Client: What is the target, and where does the binder sit?

Consultant: It is RimI, the ribosomal protein S18 acetylase, from Flavobacteriaceae. The site combines a partly hydrophobic helix with neighboring strands and loops bearing aromatic and charged side chains. All structures and outcomes here are computed, and none is measured.

Client: The target sequence is: MVVFRAATPSDSEGIASLHVTSWQQNYRGAFSDMFLDAEALIERRLVWQARLNDNEPEQFISVAENEGAIVGFVYAYLNHSPEYGTLLDNPHVSSDMKGAGIGKNLMALVAKEADERYPHSGLYLWVLEQNEMAQNFYAHLNGKKIETVSGNDIGDRTILKSRYFWSDMKALLTKVK

The starting design, a 69-residue minibinder, is: MSFRFDGDDDIADELYRAVMSALAALIRLISDPNISGDDKEFLREMFKIFYAVFEELLKYRRRNGGDAQ

The two are predicted to dock like this:
Amino acid sequence: MVVFRAATPSDSEGIASLHVTSWQQNYRGAFSDMFLDAEALIERRLVWQARLNDNEPEQFISVAENEGAIVGFVYAYLNHSPEYGTLLDNPHVSSDMKGAGIGKNLMALVAKEADERYPHSGLYLWVLEQNEMAQNFYAHLNGKKIETVSGNDIGDRTILKSRYFWSDMKALLTKVK
Amino acid sequence: MSFRFDGDDDIADELYRAVMSALAALIRLISDPNISGDDKEFLREMFKIFYAVFEELLKYRRRNGGDAQ
Repeated sequence: MVVFRAATPSDSEGIASLHVTSWQQNYRGAFSDMFLDAEALIERRLVWQARLNDNEPEQFISVAENEGAIVGFVYAYLNHSPEYGTLLDNPHVSSDMKGAGIGKNLMALVAKEADERYPHSGLYLWVLEQNEMAQNFYAHLNGKKIETVSGNDIGDRTILKSRYFWSDMKALLTKVK
Repeated sequence: MSFRFDGDDDIADELYRAVMSALAALIRLISDPNISGDDKEFLREMFKIFYAVFEELLKYRRRNGGDAQ
């Protein structure tokens, strides 16, 4: 039914479309309406085309596919920080498929790869303070909120984001199974 | 590394937005049927240049952990 697999360059459009839909639903206020509604799709298409055609060995990209459609994805850069380990971009899951454990499975794939290749490194991500659902999800996985910083404004707003950190990959893997 | 702190992140974000705006405009112009073939060829060359800058900006932002959500 749902299949988890490595992303390929042919996935760029499906990933970009899901990413923009997710931003439009969850990131109003953090991004301007002009960007979200008029510019984000072109921007995400360009980003995902570049990412999926990059031969960077530390880049890890996986998708969840259901009946030929991309319904989830995750991006990570393995062992990115000496202090915090692997950088995870927030997984995104189609609103129609939420509650089916897809986000946990995508994080599990990253955590497994990070643990296998960098067994002494942790994993971290940044999440917008306004994204309470994502923060609750990471807290339930025993992520530790380490710091909150202001990011560069997208549009004309100050944006706050928090670093969540897992120092023990085996503990994280237990929570996401 | 005193020279690549918060200022570097701010600079990269400003440049990123400018380069994205240029790429979006180039895509729109290249798709415009009223633009001549010679002008489209010039615009395609400009797209290649800005896309290369964009690729470097993506690598820089990845190094600094300030990626898109």

How do they meet?

Consultant: The binder's M20 and L23 in helix 1, and Y51, F54 and L58 in helix 2, gather around the target's L46 and V47. Its tail ends in Q69, near the target's H19 and H92.

Client: What does the binder substitution R62L do?

Consultant: It brings a large predicted loss. In helix 2, R62 forms a salt bridge with the target's D54, lies against Y77 and hydrogen-bonds to H80 through backbone. Leucine leaves the model without a reliable placement, suggesting that the site needs arginine's charge or reach.

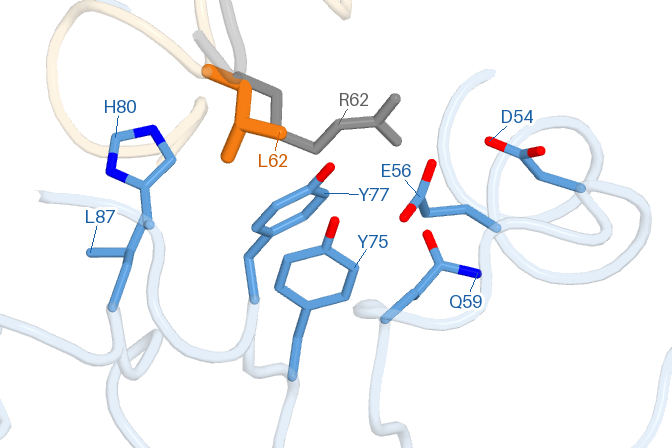
R62L near the target's D54, Y77 and H80, with the old side chain gray, the new one orange and target residues blue. Only one of the repeated predictions is pictured each time, with dashes for its possible hydrogen bonds; the text follows the consensus of the predictions, so the two can differ.

Client: What about D13Q+F47L+R62H+D67Q?

Consultant: Predicted binding is far weaker, and the binder's position becomes uncertain. D13 originally rests on the target's N152, while F47 and D67 make only glancing contacts. Losing the R62 salt bridge is a plausible cause, but this candidate does not isolate it.

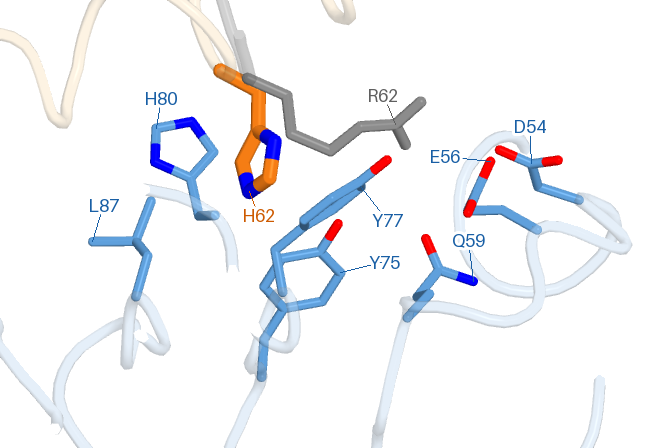
R62H beside the target's D54, Y77 and H80.

Client: And D67K, in the tail?

Consultant: Predicted affinity falls. D67 grazes the target's R51 and D89, whereas lysine finds no lasting partner. The binder's Q69 also loses contacts with the target's H92 and L128. A positive charge near R51 may unsettle the tail.

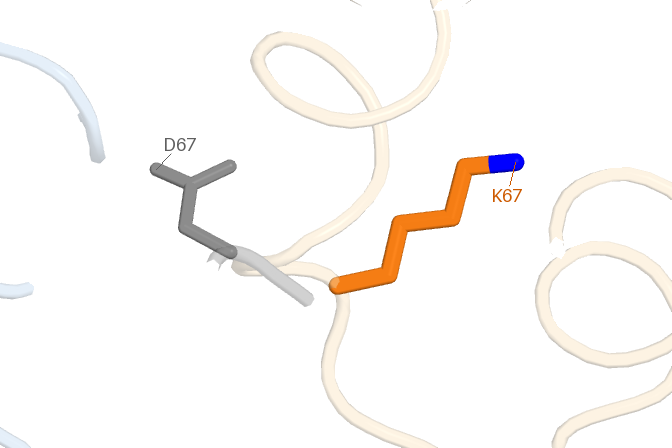
D67K, with the old binder overlaid on the new pose and no target residue near enough to draw.

Client: How does L23F+A24G+D67E+Q69E fare?

Consultant: It is predicted to be damaging. F23 keeps leucine's contact with the target's L46, and G24 loses a faint touch on I42. E67 gains salt bridges to the target's R44 and R51 but approaches the acidic E43 and D89. E69 still bonds to H19 and H92. Repulsion may offset the new attractions, though no single substitution can be blamed.

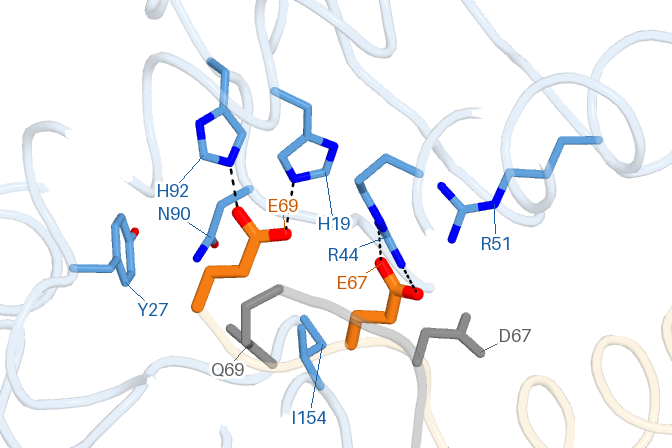
Q69E and D67E among the target's H19, R44, R51 and H92.

Client: What happens with L23F alone?

Consultant: It is predicted to destabilize the complex severely, leaving no dependable pose. A ring may fit poorly where leucine meets the target's L46. Yet F23 does make that contact in the previous candidate, so the cost seems to depend on context.

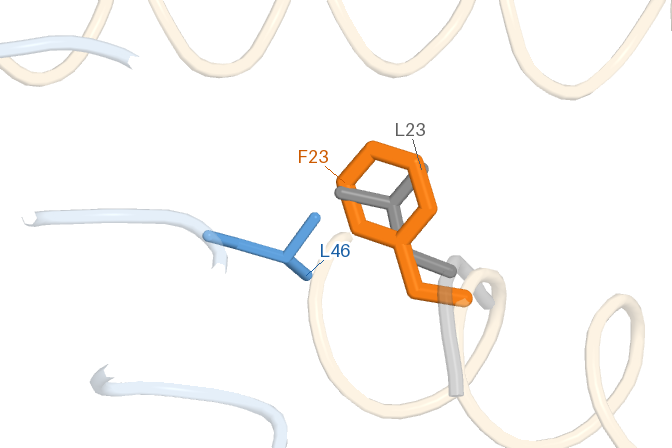
L23F near the target's L46, with the variant overlaid on the earlier pose.

Client: What about Q69Y, at the tail's tip?

Consultant: Predicted binding is stronger, and this becomes the working design. Tyrosine keeps backbone bonds to the target's H19 and H92 and packing on Y27 and L128, while adding W23, F31, D153 and I154. Fuller occupation of this aromatic pocket probably outweighs the contacts that the binder's D10 and D13 lose with the target's N152.

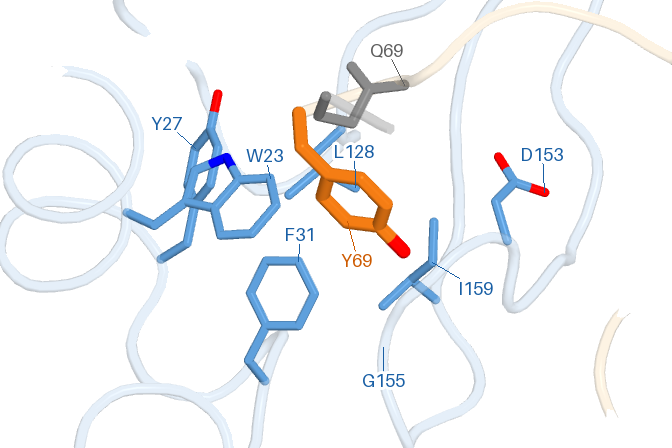
Q69Y among the target's W23, Y27, F31 and L128.

Client: And E55D+L58V+R62F+R63E, all in helix 2?

Consultant: The predicted loss is large, with no trustworthy placement. E55 and R63 only skim the target, but L58 covers its V47 and R62 pairs with its D54. Shortening the leucine and removing that charge could both contribute.

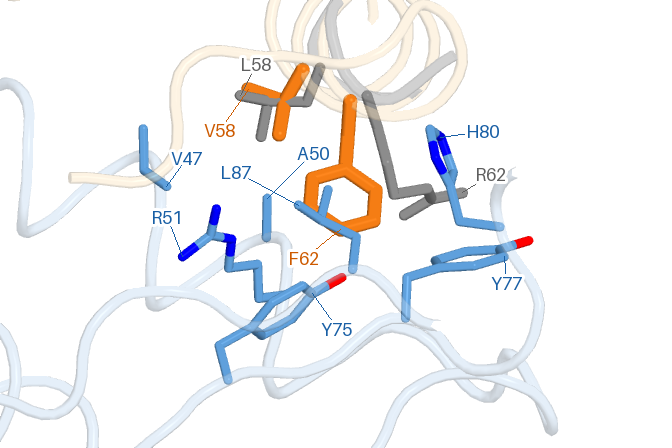
R62F and L58V near the target's V47, Y77 and H80.

Client: What does A68S do?

Consultant: It is predicted to be tolerated, and the working design keeps alanine. Serine preserves the backbone bond to the target's N90 and packing on W126, but gives up V127, L128 and K161. Those contacts appear dispensable.

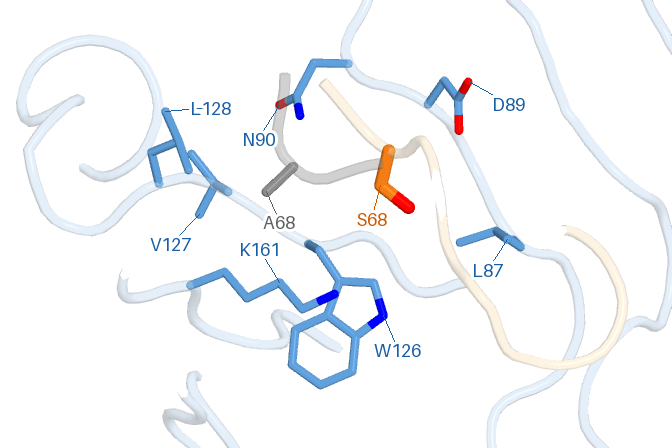
A68S beside the target's N90, W126 and L128.

Client: How about F5Q+Y16L+R62K+A68V?

Consultant: Predicted affinity falls sharply, and the binder has no convincing position. F5 only brushes the target's S150, but leucine cannot make Y16's hydrogen bond to E43, and valine adds bulk where A68 meets W126. Keeping a positive charge at binder position 62 is not enough in this combination.

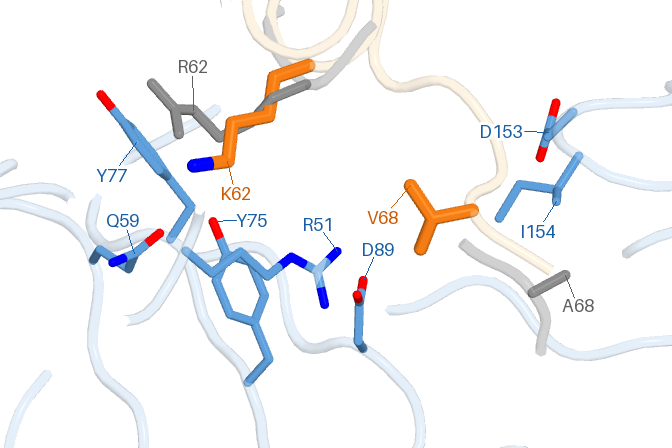
A68V and R62K near the target's Y77, D89 and D153, with the variant overlaid on the earlier pose.

Client: And D13Q by itself?

Consultant: Predicted binding is essentially unchanged, so it is not kept. Aspartate grazes the target's N152 and D153, while glutamine rests on D153 and bonds to the G155 backbone. Losses elsewhere, including the salt bridge from the binder's D67 to the target's R51, may cancel that benefit.

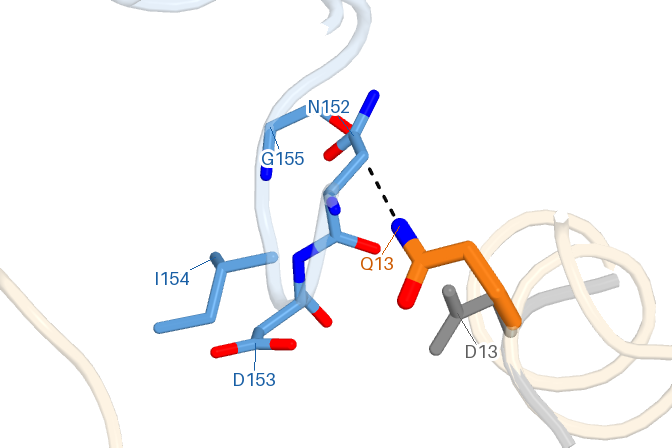
D13Q beside the target's N152, D153 and G155.

Client: What about F5A+R28W+A68H+Y69L?

Consultant: The set is predicted to be neutral, and the working design stands. Binder positions 5 and 28 have little contact before or after. H68 hydrogen-bonds to the target's K161. L69 packs only on Y27 but retains backbone bonds to H19, W23 and H92, suggesting that the tail can hold without a ring.

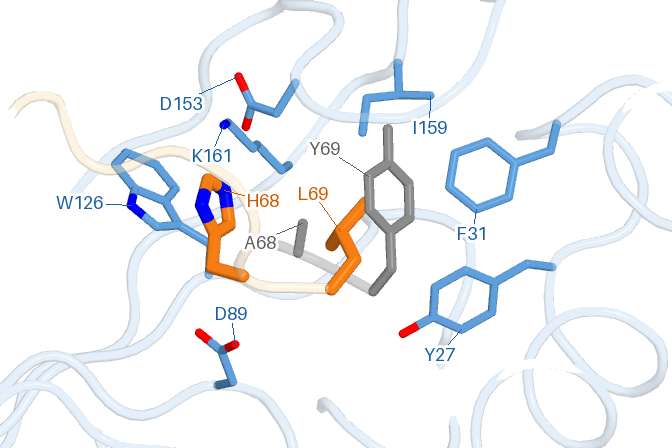
Y69L and A68H near the target's Y27, W126 and K161.

Client: And R28H, in helix 1?

Consultant: It makes no appreciable predicted difference and is not adopted. Histidine loses arginine's faint contact with the target's I42, which seems to contribute little.

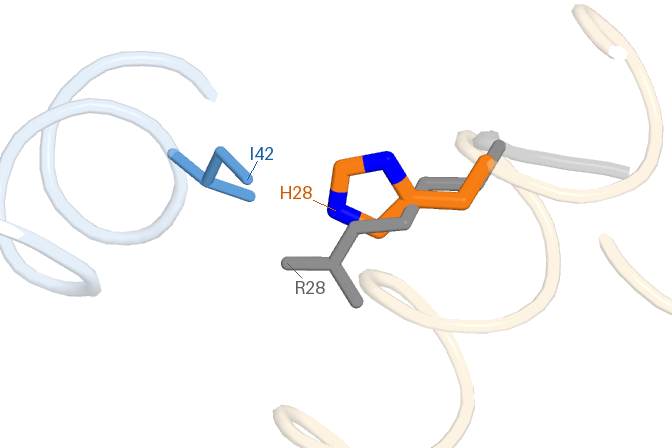
R28H near the target's I42.

Client: What does G66M do in the tail?

Consultant: It is predicted to be advantageous and joins Y69 in the working design. Glycine only skims nearby target residues, whereas methionine packs against D153. The binder's R62 also gains contacts with the target's E56 and Q59, although D67 loses a backbone bond to D89. A side chain here may fill space and steady the tail.

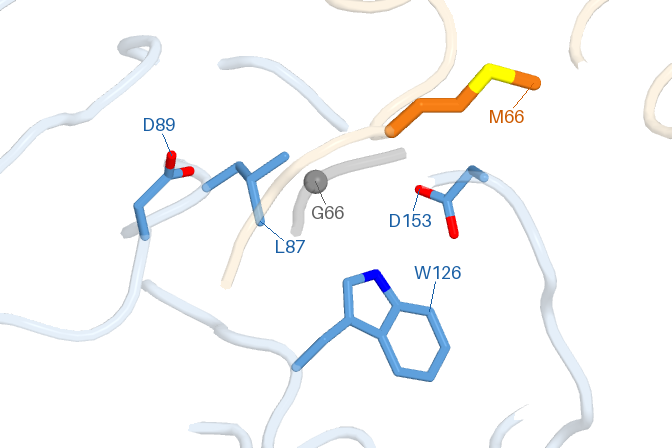
G66M beside the target's L87, D89, W126 and D153.

Client: How about E14K?

Consultant: Predicted affinity holds level, and E14 stays. Neither side chain at this helix 1 position keeps contact with the target, which probably explains why reversing the charge matters so little.

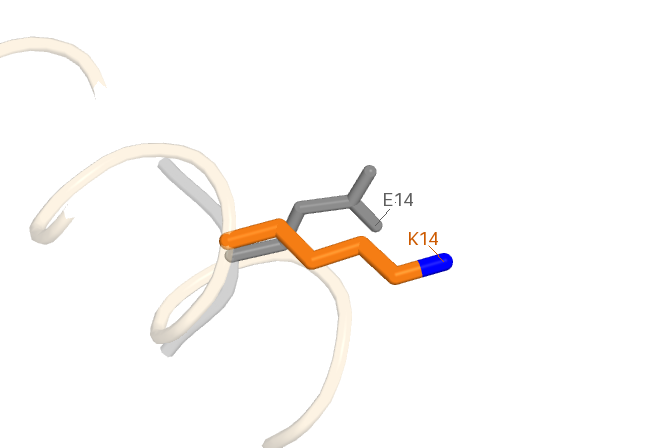
E14K, with no target residue near enough to draw.

Client: And D13Q+A24R+Y51F+Y69L?

Consultant: This is a predicted gain, and all four enter the working design. Q13 adds a bond to the target's N152 backbone. R24 reaches the target's E39, bonding to its backbone, where alanine only grazed I42. F51 extends packing from L46 to Q49 and A50. L69 gives up much of tyrosine's packing but meets W126 and I154 and adds a backbone bond to D89. The credit belongs to the set, since D13Q alone is neutral in an earlier design and the others are never isolated.

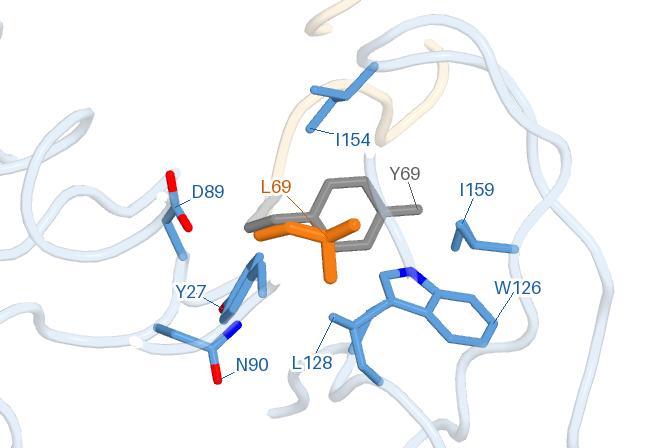
Y69L among the target's D89, W126 and I154.

Client: What about E56P?

Consultant: It is predicted to destabilize the complex. The binder's position 56 has no lasting target contact either way, so proline probably acts by distorting helix 2. Elsewhere, R24 loses its bond to the target's E39 backbone and packs on I42.

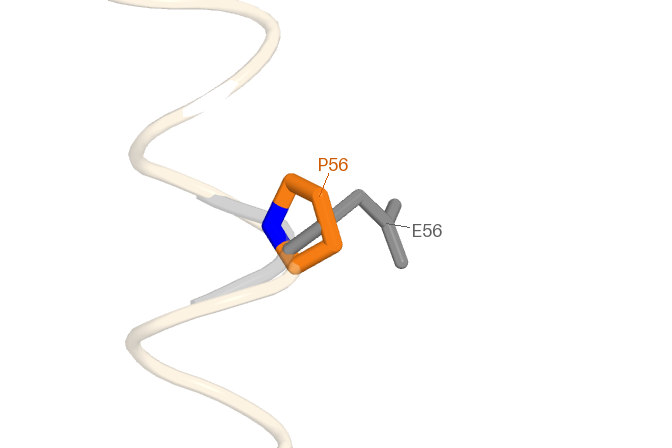
E56P, with no target residue near enough to draw.

Client: And D10G+R61N+R62Y+L69F?

Consultant: Predicted binding is much weaker. G10 loses a marginal touch on the target's N152, and N61 loses arginine's bond to the D153 backbone. Y62 packs on Y75, Y77 and L87 and bonds to D89, but abandons the D54 salt bridge. F69 packs broadly in the pocket. The added packing apparently cannot replace the arginines' polar contacts, though their separate roles are unresolved.

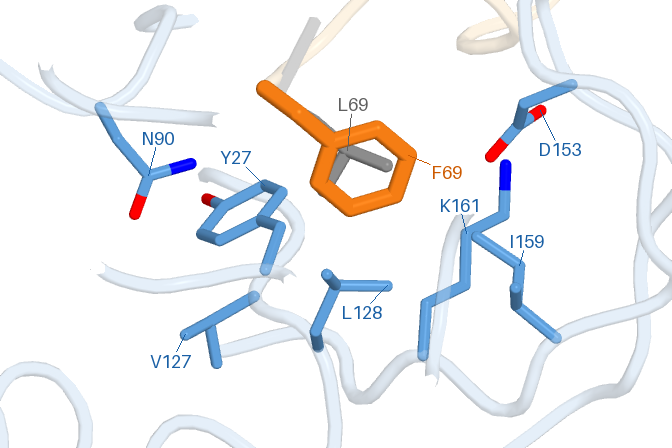
L69F among the target's Y27, L128, I159 and K161.

Client: Which design comes out best?

Consultant: The working design, carrying D13Q+A24R+Y51F+G66M+Q69L relative to the start. Its predicted binding is far stronger, and its modelled interface is confident.

Its sequence is: MSFRFDGDDDIAQELYRAVMSALRALIRLISDPNISGDDKEFLREMFKIFFAVFEELLKYRRRNGMDAL

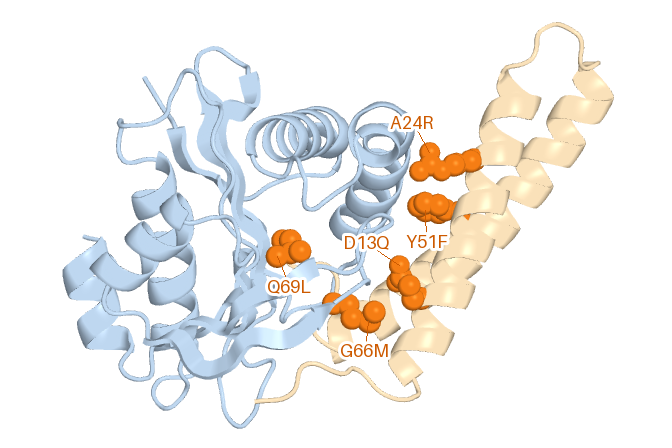
The final complex, with the target pale blue, the binder pale orange and side chains that differ from the start as orange spheres.

Client: What does this target want from a binder?

Consultant: The predictions favor hydrophobic side chains around the target's L46 and V47, supplied by the binder's M20, L23, I27, F47, F51, F54 and L58. Around them, binder Q13, Y16, R24 and R61 offer hydrogen bonds to target N152, E43, E39 and D153, respectively. Arginine at 62, facing the target's D54, looks especially valuable, as every candidate replacing it suffers a large predicted loss.

In the tail, they favor methionine at 66, aspartate at 67 near the target's R44 and R51, and tyrosine or, in combination, leucine at 69, with backbone bonds to the target's H19, W23 and H92. Binder positions 14, 28 and 68 accept some variation. The predictions argue against phenylalanine at 23, lysine at 67, proline within helix 2, and trading R62's salt bridge for packing.